Researcher: The binder covers a surface made of helices and their connecting loops on the Xre/MbcA/ParS-like toxin-binding domain-containing antitoxin from Pseudomonadota.

The target sequence is MATTIGLFDSVPKDAFQFGYGTDFDARKVSEALRLKKEDVSHLASVSVKSVRYDDAIPEQVRERLAEIANTMNLVAATFDGDVAKAATWFLTRNPLLGDVAPRDMIRLGRYERLRRFIINAMREREPQRYAA

The starting design, an 87-residue minibinder, is MSAEERRSLEEKAALGQNRHIILRLRGGASEEEEEVAEKILKAAFELIRIVRETKNREPSEEELREMRRLAKELERLMKELEELERQ

Co-folded model of the target and the binder:
């Protein structure tokens, strides 16, 4: 398992208002990125018929959308909580991410590449913090 | 404006956005670095706003001039940030 120390040590401020814990609204995440159920099926590796956002949500769907939610809030935090800027970044073609928008990387199941972008930026910070 | 130029402007905006995100995720930026990164952020988001607003029409002469100005400003600011980071 790849180390995620530092990436999710603290939950980012919920600028997008997706909710925390039992109040987490997985549907809001899919709506913010305009993900169809087919997209969620692919990114969470579940059948499309099992995609749902209520009390019967599959754990794999909830967990994957929660990871995406944390990434969205982390990006918003780099923009001082400006969710409009964060949303724009997710919708903008990105040359450092394979020349597609981050939203499209997520839709196409390439979320690990997006996570790697975040992790690499934070790892340059982690050695600095641990050396103190 | 050609499709090639539009794509180049869009790329420049995305690179500016990325630069700001990376600086903030990395942490430990000086006040000077943060000031430059804020200018990068403002220029990048203004550029992408105009690029998107003109997606389905020809930009006015003023809009085209502003997009080109913002792209040049982004190049200068990103070089300035690189210089600050080497200090």
């Amino acid at each position: 398992m790849a180390t995620t120390i530092g990436l999710f040590d603290s939950v980012p401020k919920d600028a997008f208002q997706f909710g925390y814990g039992t109040d987490f609204d997985a549907r809001k995440v899919s709506e913010a990125l305009r993900l169809k159920k087919e997209d969620v099926s692919h990114l969470a590796s579940v059948s499309v018929k099992s995609v749902r956002y209520d009390d019967a949500i599959p754990e794999q769907v909830r967990e994957r959308l929660a990871e995406i939610a944390n990434t969205m809030n982390l990006v918003a935090a780099t923009f001082d909580g400006d969710v409009a800027k964060a949303a724009t970044w997710f919708l903008t073609r990105n040359p450092l991410l394979g020349d597609v928008a981050p939203r499209d990387m997520i839709r196409l199941g390439r979320y690990e590449r997006l996570r790697r972008f975040i992790i690499n930026a934070m790892r340059e910070r982690e050695p600095q913090r641990y050396a103190a | 404006m050609s499709a090639e130029e539009r794509r180049s402007l869009e790329e420049k905006a995305a690179l500016g956005q990325n630069r700001h995100i990376i600086l903030r995720l990395r942490g430990g930026a000086s006040e000077e670095e943060e000031e430059v990164a804020e200018k990068i952020l403002k220029a990048a988001f203004e550029l992408i706003r105009i690029v998107r607003e003109t997606k389905n029409r020809e930009p006015s002469e003023e809009e085209l001039r502003e997009m080109r100005r913002l792209a040049k400003e982004l190049e200068r600011l990103m070089k300035e940030l690189e210089e600050l980071e080497r200090q």

Modeller: Its first two helices lie against that surface. Every structure and change in binding here is a computer prediction, with no laboratory measurement behind it.

Researcher: The binder's Leu25, in the first helix, sits against target Leu74, Thr78, Ile118, Ala121 and Met122. Would Leu25Ile tighten or loosen the grip?

Modeller: Loosen it greatly, by prediction. Isoleucine keeps target Thr78, Ala121 and Met122 but loses Leu74 and Ile118. Branching next to the backbone probably leaves it the wrong shape for this hydrophobic pocket.

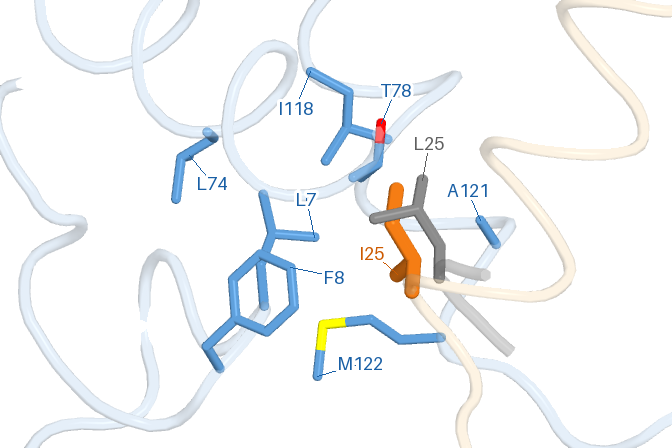
Leu25Ile near target Leu74, Thr78, Ile118, Ala121 and Met122, with the old side chain gray, the new one orange and target residues blue. Throughout, dashed lines are the polar contacts of just the one model drawn; the text counts only contacts that most of the models share.

Researcher: Phe45, in the binder's second helix, rests on target Phe79, Lys85 and Thr88. After Phe45Met, is binding more or less avid?

Modeller: Far less avid, the prediction says. The mutant has no reliable placement on the target, so its contacts are uncertain. A flexible chain may be a poor substitute for a flat ring against target Phe79.

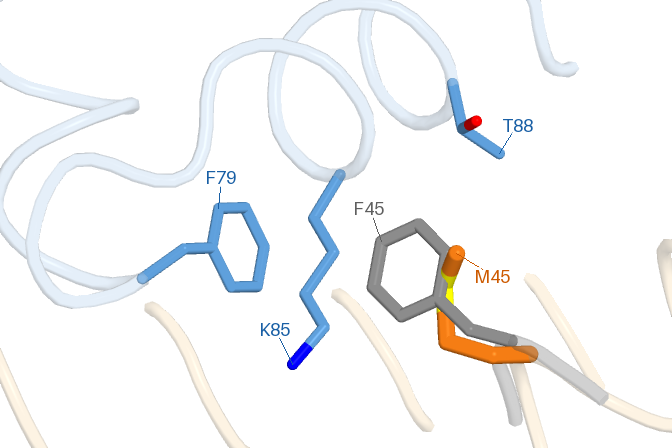
Phe45Met beside target Phe79, Lys85 and Thr88.

Researcher: Binder Arg24 touches target Thr78, hydrogen-bonds to its backbone and forms a salt bridge with Asp80. Should we consider Arg24His a downgrade?

Modeller: Yes, a large predicted downgrade. Histidine still touches target Thr78, but the hydrogen bond and salt bridge are gone. Being shorter and mostly uncharged, it presumably suits the acidic neighbourhood less well.

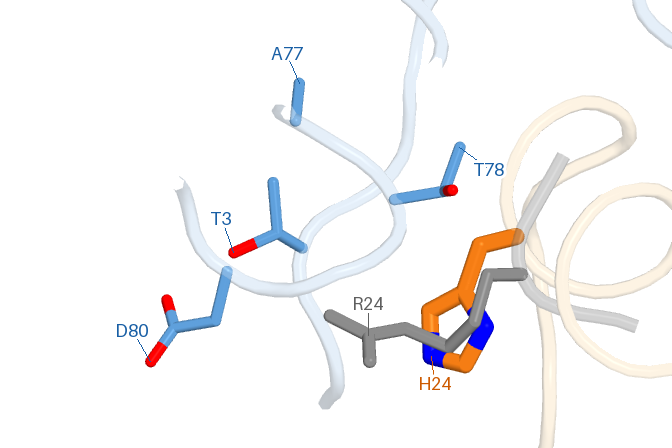
Arg24His near target Ala77, Thr78 and Asp80.

Researcher: Could Phe45Tyr, adding a hydroxyl to the binder ring that meets target Phe79, Lys85 and Thr88, boost avidity?

Modeller: No, it is expected to reduce binding sharply. No dependable pose emerges. Perhaps the hydroxyl lacks room or a hydrogen-bonding partner.

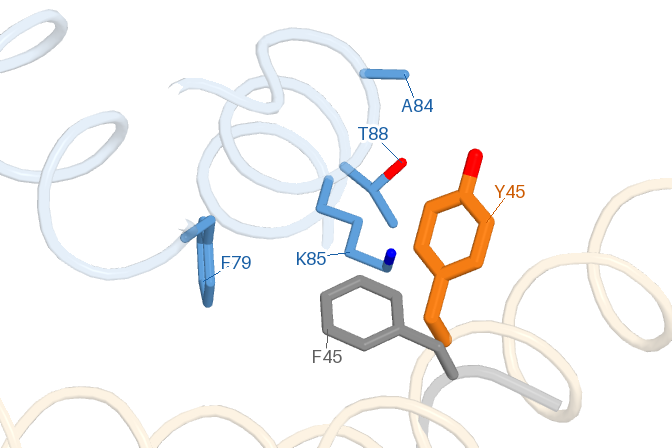
Phe45Tyr beside target Phe79, Ala84, Lys85 and Thr88.

Researcher: Glu11, in the binder's first helix, leans on target Pro95. Would Glu11Met tighten or loosen the grip?

Modeller: Loosen it, in the model. Methionine keeps that contact. Elsewhere, binder Arg26 picks up target Arg125, while binder Arg52 loses its hydrogen bond to the backbone of target Leu91. That loss might contribute, but the local contacts offer no explanation.

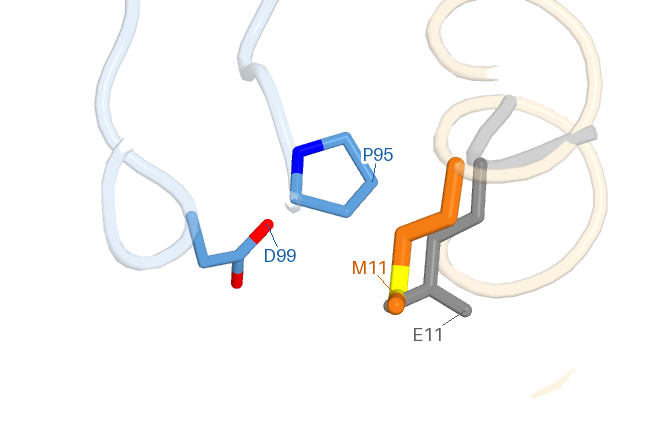
Glu11Met near target Pro95 and Asp99.

Researcher: Leu25Asp replaces the binder leucine in the pocket around target Leu74, Ile118 and Met122. Does it bind more or less avidly?

Modeller: Much less avidly, as computed, and the model cannot settle on a bound arrangement. Burying a short, charged side chain among hydrophobic ones would strip away its water with little in return.

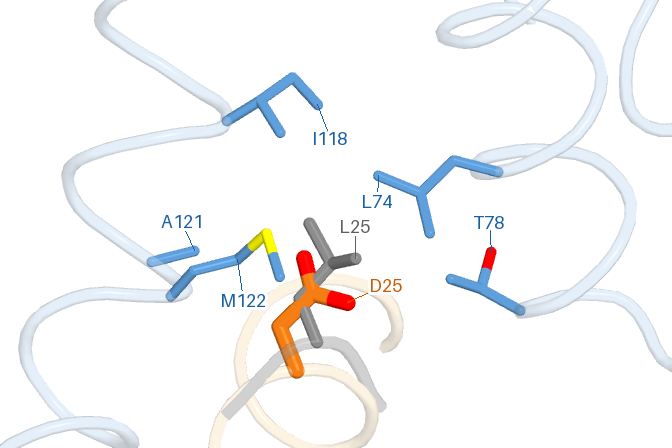
Leu25Asp laid onto the earlier design's pose, among target Leu74, Thr78, Ile118, Ala121 and Met122.

Researcher: Ile21, in the binder's first helix, nestles against target Thr78, Phe79 and Trp89. Is Ile21Ala a downgrade from the best design so far?

Modeller: Yes, a steep one in predicted binding, with no trustworthy pose. Alanine's lone methyl group would likely leave a cavity beside the target's aromatic rings.

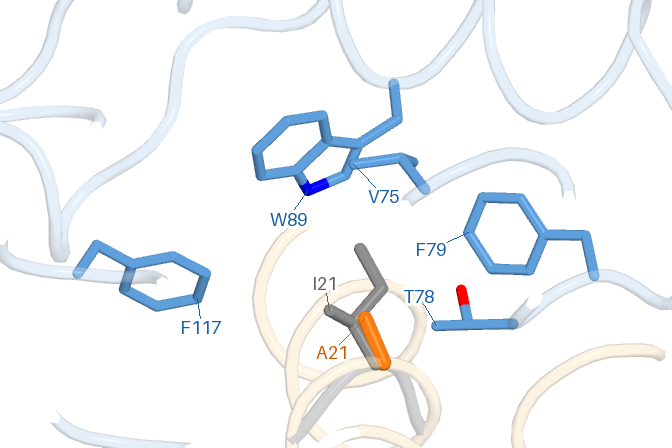
Ile21Ala laid onto the earlier design's pose, near target Val75, Thr78, Phe79, Trp89 and Phe117.

Researcher: Glu38, in the binder's second helix, lies near target Asp80, which is also negative. Could Glu38Asp boost avidity?

Modeller: No, modelled binding falls. The shorter residue makes no lasting target contact, so contacts do not account for the drop. It does keep the negative charge, and aspartate generally supports a helix less well than glutamate.

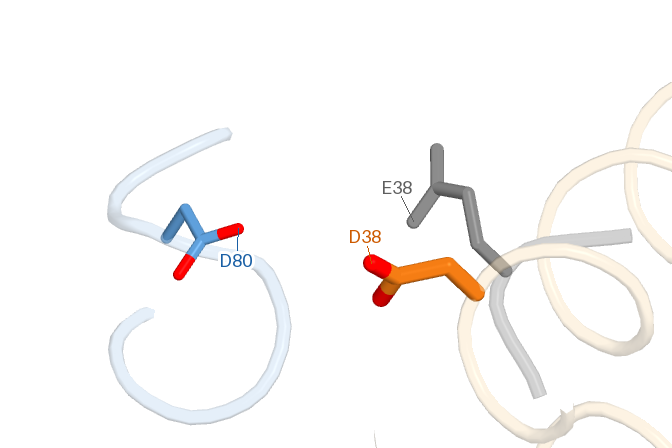
Glu38Asp with target Asp80.

Researcher: Would Phe45Trp, enlarging the binder ring against target Phe79, Lys85 and Thr88, tighten or loosen the grip?

Modeller: Loosen it severely, the model predicts, again leaving the pose unresolved. With methionine, tyrosine and tryptophan all faring badly, this site seems to need phenylalanine's particular size and shape.

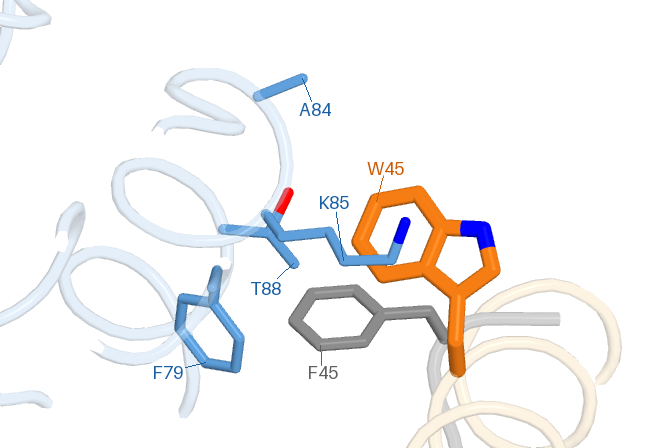
Phe45Trp beside target Phe79, Ala84, Lys85 and Thr88.

Researcher: Glu38Leu replaces the binder's negative charge near target Asp80 with a hydrophobic group. Is binding more or less avid?

Modeller: More avid, by prediction, so this mutant becomes the best design so far. Leucine has no persistent target contact, and binder His20 loses touch with target Phe79. The gain plausibly comes from removing repulsion and favoring the helix, neither of which aspartate would be expected to do.

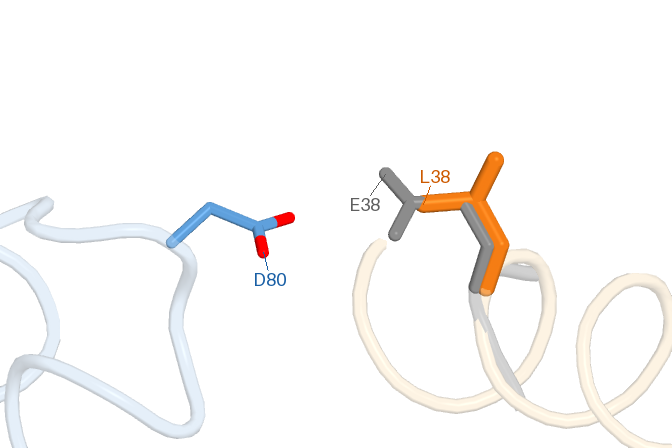
Glu38Leu with target Asp80.

Researcher: With Glu38Leu carried forward, consider Ser60, a binder loop residue with no regular target contact. Is Ser60Thr a downgrade?

Modeller: No, essentially a lateral move in the model. Threonine also stays clear of the target, so its extra methyl probably has nothing to engage. Serine stays.

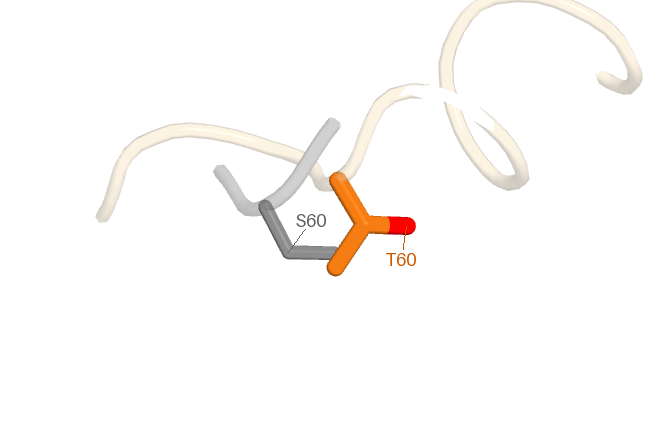
Ser60Thr, with no target residue close enough to draw.

Researcher: Gln17, in the binder's first helix, lies on target Trp89. Could Gln17Met boost avidity?

Modeller: Yes, it is predicted to boost binding, making Glu38Leu/Gln17Met the best design so far. Methionine keeps the contact with target Trp89, and binder His20 regains target Phe79. A nonpolar chain of similar length likely suits the indole ring better than a polar amide.

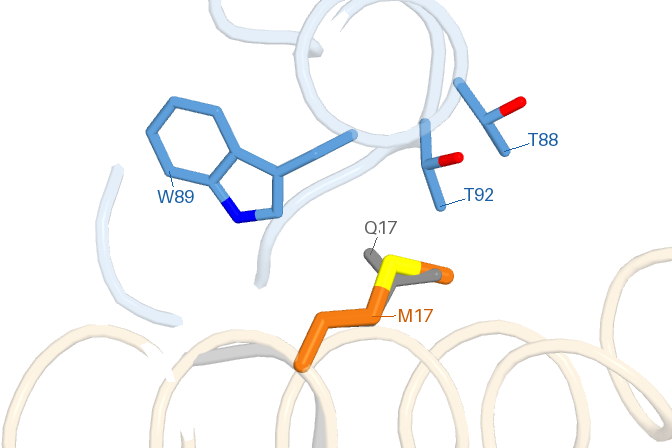
Gln17Met near target Thr88, Trp89 and Thr92.

Researcher: On that double mutant, binder Asn56 sits in a loop, making no sustained contact with the target. Would Asn56Phe tighten or loosen the grip?

Modeller: Neither, the prediction suggests. The ring finds no target partner either, and hydrophobic bulk presumably adds little so far from the interface. The change is left out.

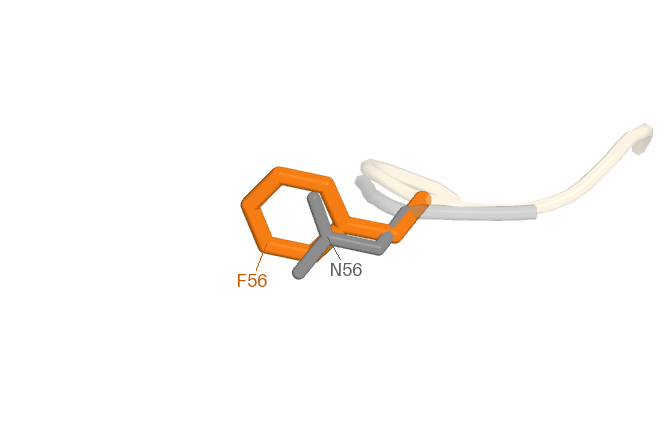
Asn56Phe, with no target residue within drawing range.

Researcher: Binder Leu25 still meets target Leu74, Thr78, Ile118, Ala121 and Met122. After Leu25Phe, is binding more or less avid?

Modeller: Apparently neither; computed binding looks unchanged, and leucine stays. The ring gives up target Ala121, gains Leu7 and keeps the rest. Unlike isoleucine, it still reaches target Leu74 and Ile118, which suggests that hydrophobic reach into this pocket matters.

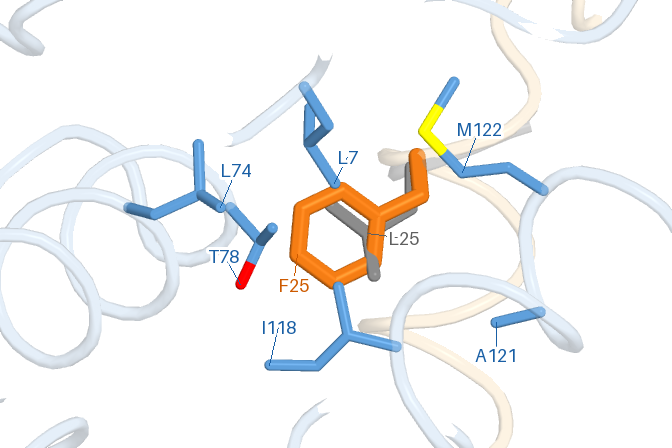
Leu25Phe among target Leu7, Leu74, Thr78, Ile118, Ala121 and Met122.

Researcher: Binder Glu11 touches target Pro95 and now also lies near the like charge of target Asp99. Should Glu11Ala count as a downgrade?

Modeller: No, predicted binding is about level, and glutamate is retained. Alanine still touches target Pro95 and removes the charge pairing. Since methionine also removes the charge and fared worse in the starting design, neutralizing this position seems to offer little.

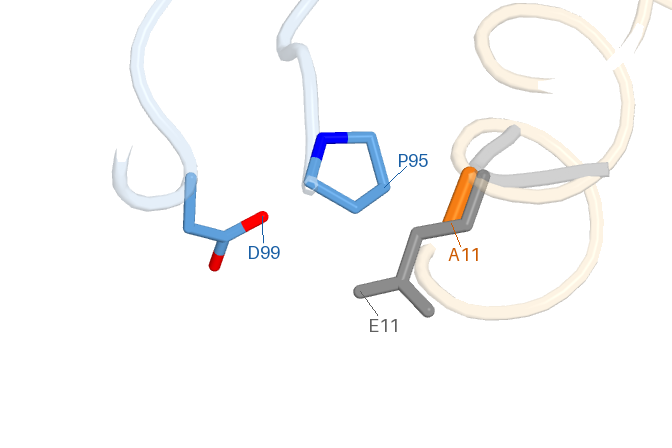
Glu11Ala near target Pro95 and Asp99.

Researcher: Binder Arg24 still has its hydrogen bond to the backbone of target Thr78 and its salt bridge with Asp80. Could Arg24Lys boost avidity?

Modeller: No, binding is expected to stay level, so arginine remains. Lysine touches target Thr78 but loses both polar interactions, as histidine did, so their loss alone cannot explain histidine's result. A long, positive side chain near target Asp80 may be enough, although the two changes were made in different backgrounds.

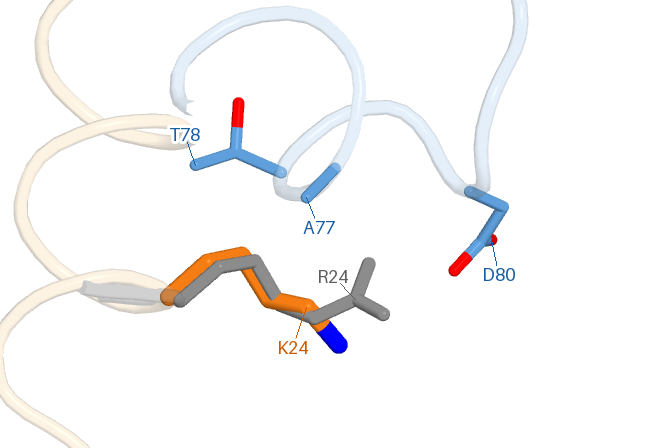
Arg24Lys near target Ala77, Thr78 and Asp80.

Researcher: Asn18, in the binder's first helix, hydrogen-bonds to target Trp89 and Asn94 and touches Leu96 and Phe117. Would Asn18Leu tighten or loosen the grip?

Modeller: Loosen it greatly, as modelled. Leucine touches target Trp89, Leu96 and Phe117 but cannot make the hydrogen bonds. Binder Ala14 gains target Asn94 and binder Met17 gains target Thr92, yet the extra packing apparently cannot make up for leaving the target's polar groups unpartnered.

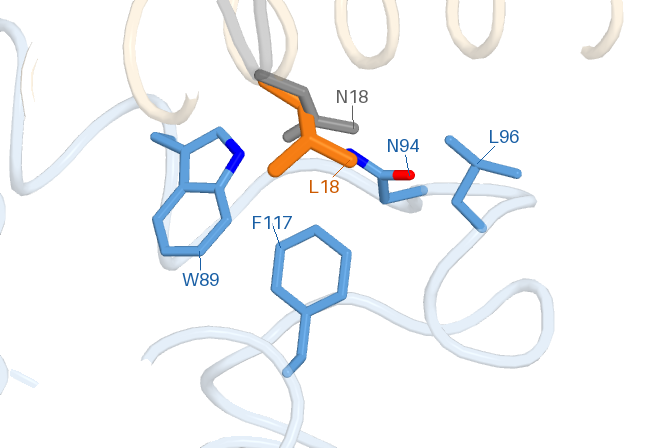
Asn18Leu among target Trp89, Asn94, Leu96 and Phe117.

Researcher: Which design is best overall?

Modeller: Gln17Met/Glu38Leu, which is predicted to bind far better than the starting design and has a confidently modelled interface.

Its sequence is MSAEERRSLEEKAALGMNRHIILRLRGGASEEEEEVALKILKAAFELIRIVRETKNREPSEEELREMRRLAKELERLMKELEELERQ

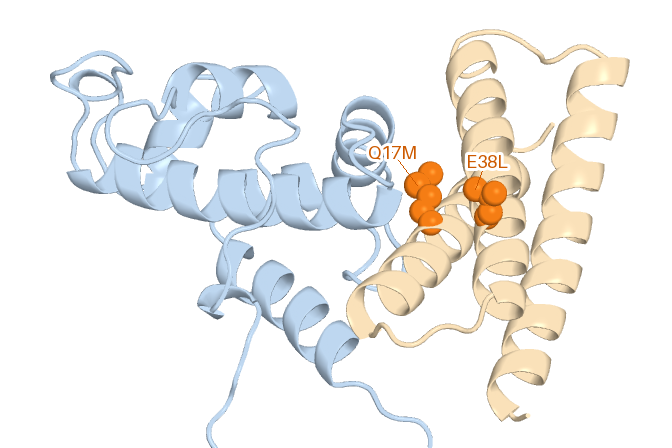
The final complex, with the target pale blue, the binder pale orange and the side chains that differ from the start as orange spheres.

Researcher: What does this target want from a binder?

Modeller: The predictions favor a closely fitted hydrophobic core. That means binder Ile21 against target Phe79 and Trp89, leucine or phenylalanine at binder position 25 reaching target Leu74 and Ile118, and phenylalanine at binder position 45 against target Phe79, Lys85 and Thr88. Methionine at binder position 17 adds nonpolar cover for target Trp89.

They also favor keeping binder Asn18 to hydrogen-bond with target Trp89 and Asn94. Near target Asp80, they prefer arginine or lysine at binder position 24 and leucine over an acidic residue at 38.

In the binder, they argue against shrinking Ile21, putting a charge or an early branch at 25, swapping the ring at 45, and using leucine at 18, histidine at 24 or methionine at 11. The loop changes away from the target bring no predicted benefit.